# Residue swaps in a 67-residue minibinder against an NlpC/P60 family protein

The target is an NlpC/P60 family protein from Hyphomicrobiales.

Target sequence: MSASFDQIVAEAKSWIGVKFKKGGRDRMGVDCIGLLVNVGRSCGIEINDTTEYSFDPEPAKFQQLVYGQTDPMPFQGLKPGSIILLRQSIFPMHTGILSRDAHGRLSVINANLHKRQVVEQPYTDWKDMVISLRSYKGVV

Starting binder sequence: RKKMTLEDLKEAIKKLFKEYAEELEEILDMVDEDIDDDDFEEKVRRFEKKFEKKYYEIMERYKEENQ

Predicted starting complex, target first:
């Protein structure tokens, strides 16, 4: 059975409050990639993962991990359950999952260094930092 | 007086990102420490603003010298 965008949103919301941890890949802590990997795998999506990140200014491994395992999504509609790639400060290596909050406002669920945990934040906090929108492969 | 070339710009940005990554690693080492949440958040935001300012200063210099 193929995963749905709604299933991805529901799974992503279940991670809110989990601690931030560099290289973390379980409920004890995640980083931004760890959140994506766990959400996808919990929804039955095959995902290859690595915890090796370059702290060099060449984000090639980050891009390979995300772009090679996802499909592009159009910005029109900003569909909840999409993966959103973000610039954080000058460094283009942050990600999150689009959602809607309890009031129906567009939001970003992300493993957030500032808050040291997974949080849901208004999309408007991030809109000027968006690089691209992606989807997990095989999502309907 | 020599203008900042495109190669000079690329090297300056590469050096800036290396400094960014080194300082970010220090912050990441502090995540699990018993630091007040507001103090930790302020430290991260000061770090980000510092590097945003440096980045824009490099970009403005390049634009000024190559208009």
């Amino acid at each position: 059975m193929s995963a749905s965008f709604d299933q991805i949103v529901a799974e992503a919301k279940s991670w809110i409050g989990v601690k931030f941890k560099k290289g973390g890949r379980d409920r004890m802590g995640v980083d931004c990639i760890g959140l994506l990997v766990n959400v996808g795998r919990s929804c039955g999506i095959e995902i290859n993962d690595t915890t090796e990140y370059s702290f060099d200014p060449e984000p090639a491994k980050f891009q390979q991990l995300v772009y090679g395992q996802t499909d592009p999504m159009p910005f029109q509609g900003l569909k909840p359950g999409s993966i959103i790639l973000l610039r954080q400060s000058i460094f283009p290596m942050h990600t999150g999952i689009l959602s809607r909050d309890a009031h129906g406002r567009l939001s970003v669920i992300n493993a957030n260094l500032h808050k040291r945990q997974v949080v849901e934040q208004p999309y408007t906090d991030w809109k000027d930092m968006v690089i691209s929108l992606r989807s997990y492969k095989g999502v309907v | 007086r020599k203008k900042m070339t495109l190669e000079d710009l690329k090297e300056a940005i590469k050096k800036l990102f290396k400094e960014y990554a080194e300082e970010l690693e220090e912050i990441l080492d502090m995540v699990d420490e018993d630091i007040d949440d507001d103090d930790f958040e302020e430290k991260v935001r000061r770090f980000e603003k510092k590097f945003e300012k440096k980045y824009y200063e490099i970009m403005e210099r390049y634009k000024e010298e190559n208009q």

All structures here are computed models, and whether each change raises, lowers or preserves binding is likewise a computed judgment, not a measurement.

## 1. L16->A

The first design makes one swap in the starting binder, L16->A. L16 sits on the binder's helix 1, where it only grazes the target's I90. L16->A in the binder is expected to leave affinity for the target intact, so the starting binder remains the running best. A16 has no lasting contact with the target. Leucine had little contact to lose here, which probably explains why trimming it to a methyl group costs so little.

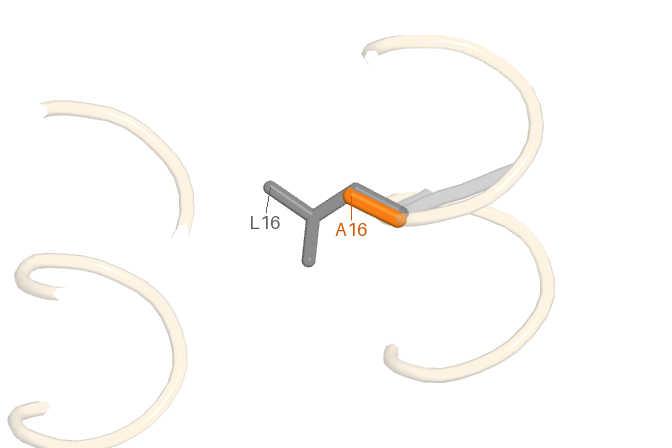
Close-up of L16->A, with the old side chain in gray, the new one in orange, the old binder laid onto the new pose, and no target residue (these would be blue) close enough to be drawn. These views use one predicted model apiece and draw its polar contacts as dashes; the description keeps to bonds found in a majority of the models.

## 2. L28->Q

This design swaps L28->Q, also on helix 1. L28 lies against the target's F20, K22 and L113, a patch that is greasy apart from the lysine. The outcome of L28->Q is a predicted gain in binding to the target, and Q28 is carried forward in the new running best. Q28 keeps all three of leucine's contacts. Nearby, the binder's D29 picks up a salt bridge with the target's K22, and this pairing of opposite charges may account for part of the gain.

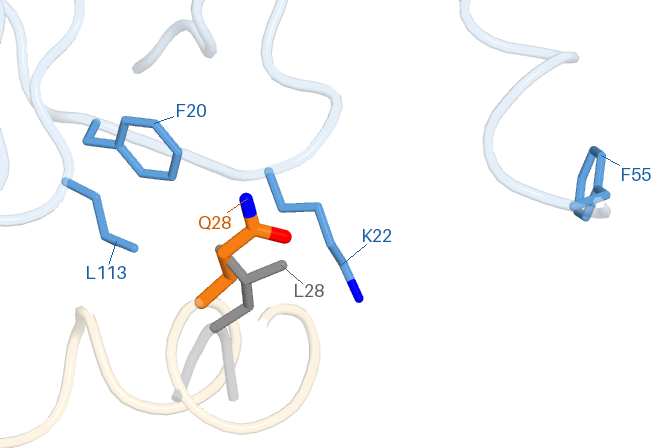
Close-up of L28->Q with target residues F20, K22, F55 and L113.

## 3. F47->W

The swap is F47->W on helix 2. F47 has no lasting contact with the target. The effect of F47->W on binding is predicted to be detrimental, and the running best is kept. W47 does not reach the target either, so the differences lie elsewhere. The binder's E52 gains an H-bond to S89, but L16 loses its contact with F91, F17 loses M93, and the Y20 side chain loses its H-bond to the backbone of Q88. Tryptophan is larger than phenylalanine, and its bulk may disturb how the binder's helices sit on the target.

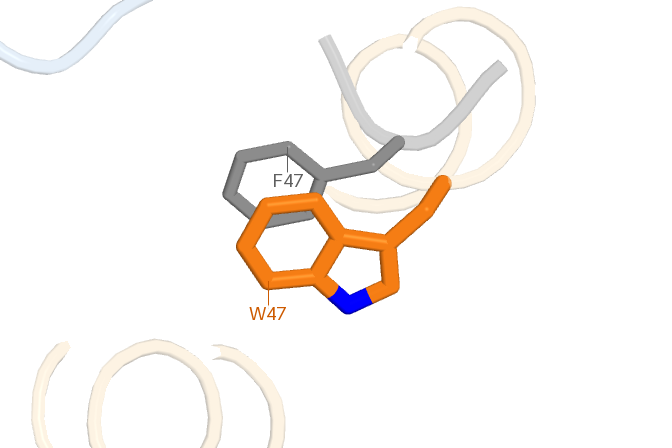
Close-up of F47->W, with no target residue close enough to be drawn.

## 4. D36->I

This design swaps D36->I in the loop between the binder's two helices. D36 makes only slight contact with the target's R116. D36->I in the binder is expected to lower affinity for the target by a large margin, so D36 stays. I36 has no lasting contact. Q28 gains H-bonds to the backbone of F20 and K22 and contact with K21, while L16 loses F91 and F17 loses both P59 and M93. Removing a negative charge near the positive R116 is a plausible part of the cause, though so light a contact does not fully explain so large a drop.

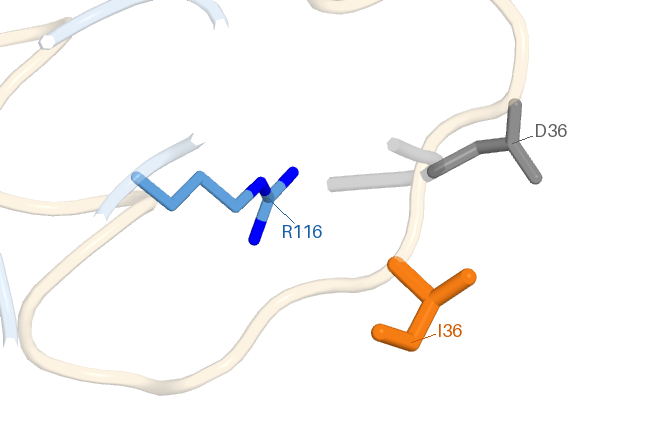
Close-up of D36->I with target residue R116.

## 5. L24->K

The swap is L24->K on helix 1. L24 lightly touches the target's Q88 and L113. The outcome of L24->K is predicted to be no real change in binding to the target, and the running best is unchanged. K24 forms a salt bridge with D56 and an H-bond to Q88. These polar contacts may simply offset the cost of giving up a greasy side chain near L113.

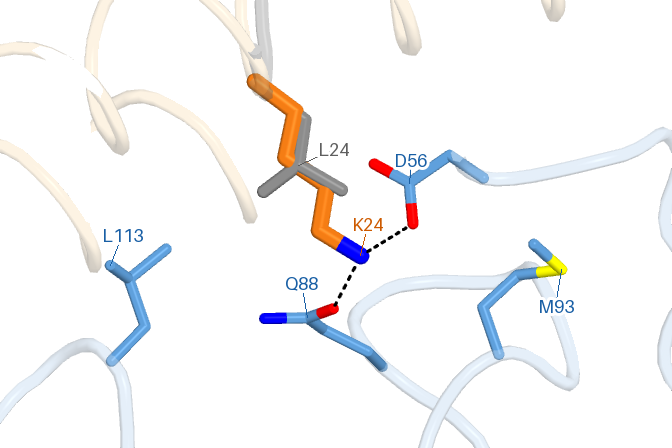
Close-up of L24->K with target residues D56, Q88, M93 and L113.

## 6. V44->H

This design swaps V44->H on helix 2. V44 rests against the target's L113 and H114. The effect of V44->H on binding is predicted to be strongly detrimental, and V44 is retained. H44 still meets both residues and even adds an H-bond to H114. Elsewhere, L16 loses F91 and Q28 loses F20. A likely reason is that a larger, more polar ring suits the greasy L113 less well than compact valine does, and one new H-bond does not make up for it.

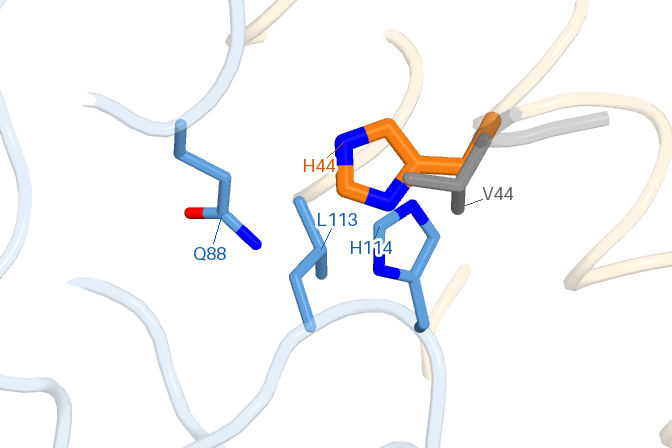
Close-up of V44->H with target residues Q88, L113 and H114.

## 7. R45->H

The swap is R45->H, one position further along helix 2. R45 lies against the target's H114. R45->H in the binder is expected to leave affinity for the target intact, and the running best keeps R45. H45 maintains the contact with H114, which suggests that arginine's length and full charge are not essential here.

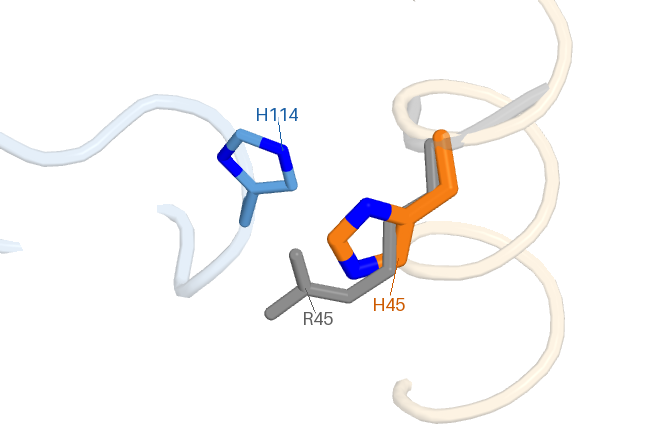
Close-up of R45->H with target residue H114.

## 8. L16->Y and E48->I

Two swaps come together: L16->Y on helix 1 and E48->I on helix 2. L16 touches the target's F91. E48 does more, lying against S89 and H114, with an H-bond to H114 from its side chain and one to S89 from its backbone. The outcome of L16->Y with E48->I is a predicted loss of binding to the target, and neither swap is kept. Y16 only skims F91, and I48 has just light contact with Q88, S89 and H114. Y55 gains F91, but Y20 loses F91 and its H-bond to the backbone of Q88, and I27 loses L113. Isoleucine cannot replace glutamate's side-chain H-bond, a likely factor, but the pair does not show which swap does the harm.

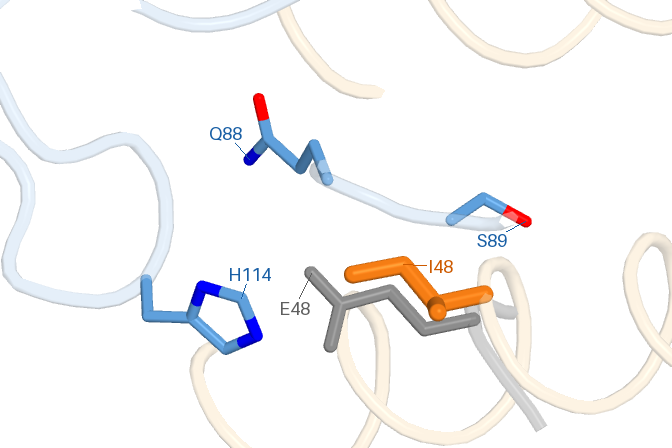
Close-up of E48->I with target residues Q88, S89 and H114.

## 9. Y20->F and E48->A

This design combines Y20->F on helix 1 with E48->A on helix 2. Y20 touches F91, and its side chain H-bonds to the backbone of Q88. E48 holds S89 and H114 as described above. The effect of Y20->F with E48->A on binding is predicted to be detrimental, and the running best stands. The binder shifts on the target: F20 has only faint contact with F55, A48 meets F91, and L16 and F17 both lose F91. Both swaps remove a polar group that was H-bonding to the target, which probably contributes, though their separate shares are unknown.

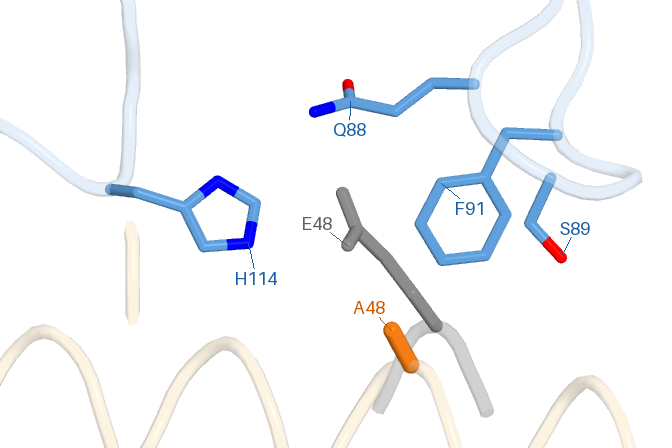
Close-up of E48->A with target residues Q88, S89, F91 and H114.

## 10. L24->K and I27->L

Two helix 1 swaps are paired, L24->K and I27->L. L24 has slight contact with Q88 and L113, and I27 sits against L113. L24->K with I27->L in the binder is expected to leave affinity for the target intact, and neither is carried forward. K24 H-bonds to Q88, while L27 touches L113 more weakly. Leucine and isoleucine are equally greasy and the same size, which may be why the exchange is tolerated.

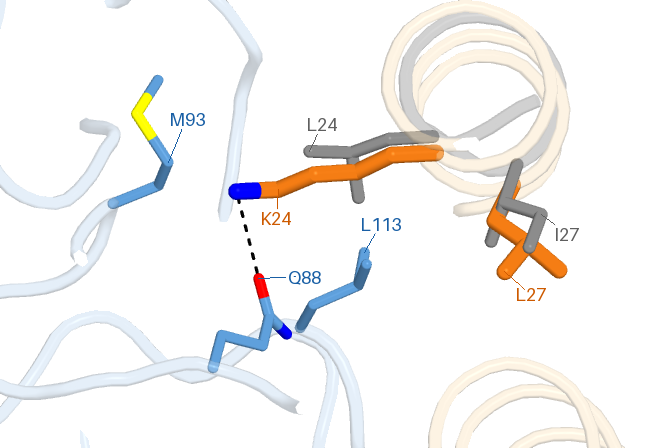
Close-up of L24->K and I27->L with target residues Q88, M93 and L113.

## 11. L24->K and F51->I

L24->K returns, now with F51->I on helix 2. L24 contacts Q88 and L113 lightly, and F51 does the same with S89 and I90. The outcome of L24->K with F51->I is a predicted gain in binding to the target, and both swaps enter the new running best. K24 H-bonds to Q88 and lies along it, I51 settles against S89 and F91, and E48 gains contact with Q88, while Y20 loses its H-bond to the Q88 backbone. L24->K alone is predicted to be neutral, so the gain probably depends on I51, either by itself or together with K24. The smaller greasy side chain may fit better beside F91.

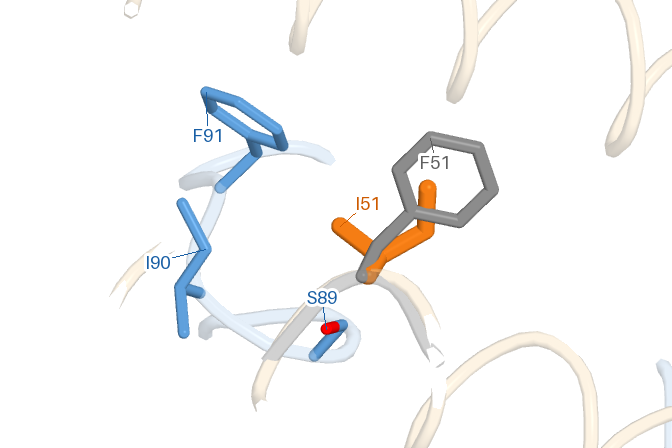
Close-up of F51->I with target residues S89, I90 and F91.

## 12. R45->N

The swap is R45->N on helix 2, where R45 lies against H114. The effect of R45->N on binding is predicted to be neutral, and R45 stays in the running best. N45 H-bonds to H114, but E48 loses its packing against the same residue. The two changes may roughly cancel.

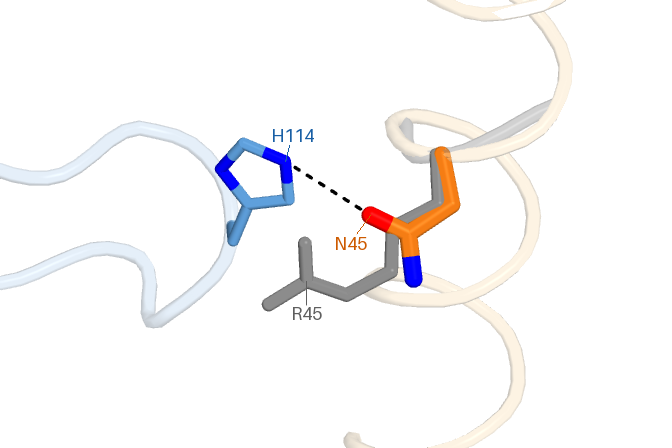
Close-up of R45->N with target residue H114.

## 13. Q28->M

This design swaps Q28->M at a position already changed once. Q28 contacts F20, K22 and L113. Q28->M in the binder is expected to leave affinity for the target intact, so Q28 remains. M28 meets the same three residues. Both side chains are long and unbranched, which may matter more here than polarity.

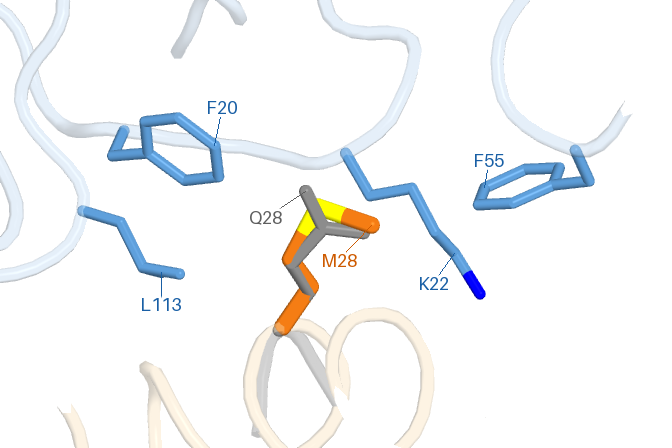
Close-up of Q28->M with target residues F20, K22, F55 and L113.

## 14. Y55->L

The swap is Y55->L on helix 2, where Y55 sits against I90. The outcome of Y55->L is a predicted loss of binding to the target, and Y55 is kept. L55 still reaches I90, and I51 now does too, but Y20 loses its H-bond and packing with Q88, and K24 loses its packing there. Leucine lacks tyrosine's broad aromatic ring, which may be what steadies this region.

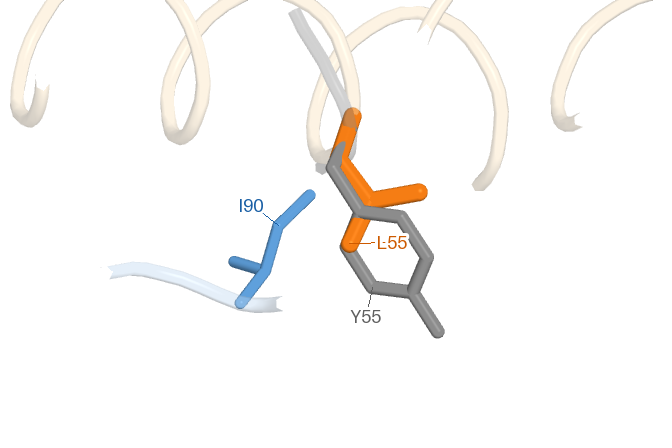
Close-up of Y55->L with target residue I90.

## 15. L6->K and R45->N

L6->K, near the start of helix 1, joins R45->N. L6 has no lasting contact with the target, and R45 lies against H114. The effect of L6->K with R45->N on binding is predicted to be neutral, and the running best holds. K6 stays clear of the target. N45 again H-bonds to H114 while E48 loses packing there. A charge at position 6 probably matters little because it is away from the interface.

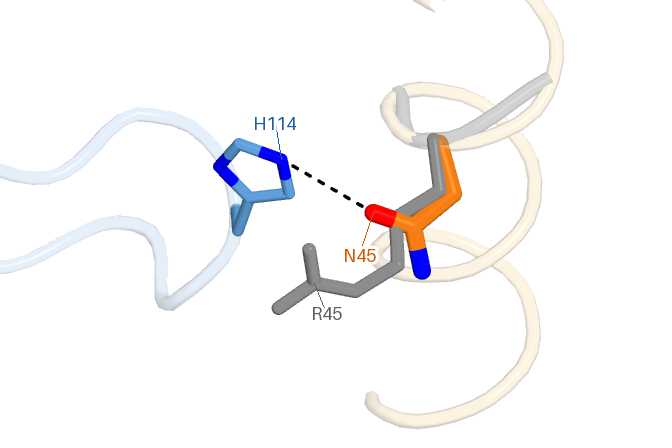
Close-up of R45->N, from the design that also carries L6->K, with target residue H114.

## 16. I27->L

Here I27->L is made alone. I27 sits against L113. I27->L in the binder is expected to leave affinity for the target intact, and I27 is retained. L27 has a lighter contact with L113, yet the similar size and greasiness of the two side chains may be enough.

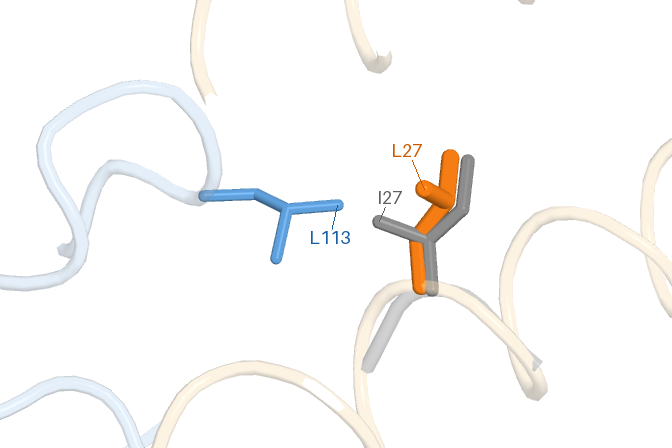
Close-up of I27->L with target residue L113.

## 17. T5->N

The swap is T5->N, in the loop before helix 1. T5 has no lasting contact with the target. The outcome of T5->N is predicted to be no real change in binding to the target, and the running best is unchanged. N5 makes no lasting contact either, so one small polar residue replaces another away from the interface.

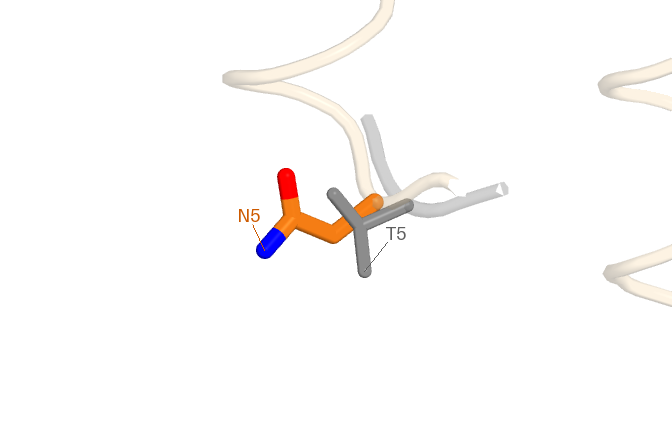
Close-up of T5->N, with no target residue close enough to be drawn.

## 18. I27->L and R45->N

This design pairs I27->L with R45->N. I27 sits against L113 and R45 against H114. The effect of I27->L with R45->N on binding is predicted to be neutral, and neither is adopted. L27 contacts L113 only lightly, N45 H-bonds to H114, and E48 loses packing on H114. Each swap is also predicted to be neutral alone, and nothing suggests that they reinforce each other.

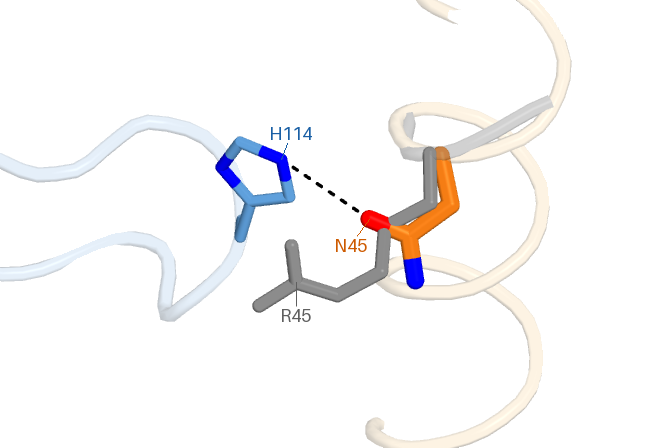
Close-up of R45->N, from the design that also carries I27->L, with target residue H114.

## 19. E60->K

The swap is E60->K, towards the end of helix 2. E60 has no lasting contact with the target. E60->K in the binder is expected to leave affinity for the target intact, and the running best keeps E60. K60 does not reach the target either, so even a reversed charge has little to act on.

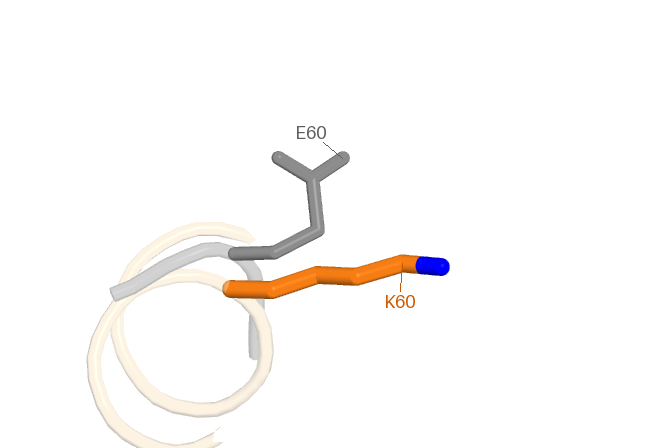
Close-up of E60->K, with no target residue close enough to be drawn.

## Overall best design

The overall best is the design from trial 11. It carries L28->Q, L24->K and F51->I, and is predicted to bind better than the starting binder.

Final binder sequence: RKKMTLEDLKEAIKKLFKEYAEEKEEIQDMVDEDIDDDDFEEKVRRFEKKIEKKYYEIMERYKEENQ

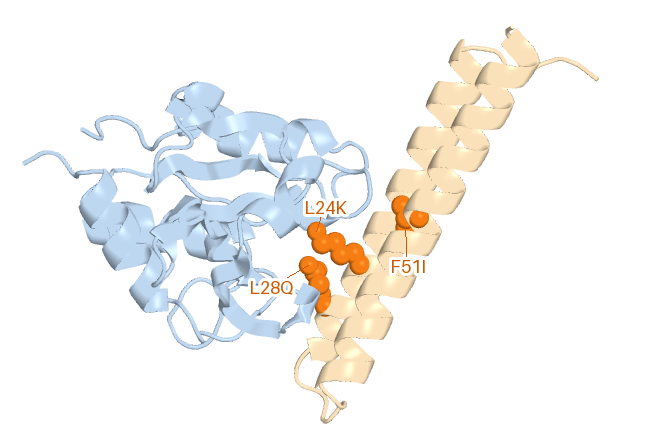
The whole final complex, with the target in pale blue, the binder in pale orange, and the side chains that differ from the start as orange spheres.

## What this target wants from a binder

The predictions favor a binder whose two helices cover the target's greasy surface while charged and polar groups hold its rim. On helix 1, F17 and Y20 cover the region around F91 and M93, and position 28 favors a long, unbranched side chain, Q or M, against F20, K22 and L113. On helix 2, position 44 calls for compact, greasy valine beside L113, not histidine. Position 55 favors tyrosine over leucine against I90, and position 51 appears to suit isoleucine, though that swap is only tested alongside K24.

Acidic residues match the target's positive ones: E25 pairs with K22, E41 with K115 and D37 with R116. These pairs are never tested by a swap, but replacing the nearby D36 with isoleucine is predicted to be very costly. The backbones of V31, E33 and I35 also H-bond to R116, so the loop's shape is worth preserving. E48 links S89, Q88 and H114, and both designs that replace it are predicted to be worse, although each carries a second swap.

Other positions are more forgiving. Position 27 accepts I or L, position 45 accepts R, H or N, and position 16 tolerates alanine in the starting binder. Swaps at 5, 6 and 60, away from the target, change little. Distance is no guarantee, though: F47 does not touch the target either, yet tryptophan there is predicted to weaken binding.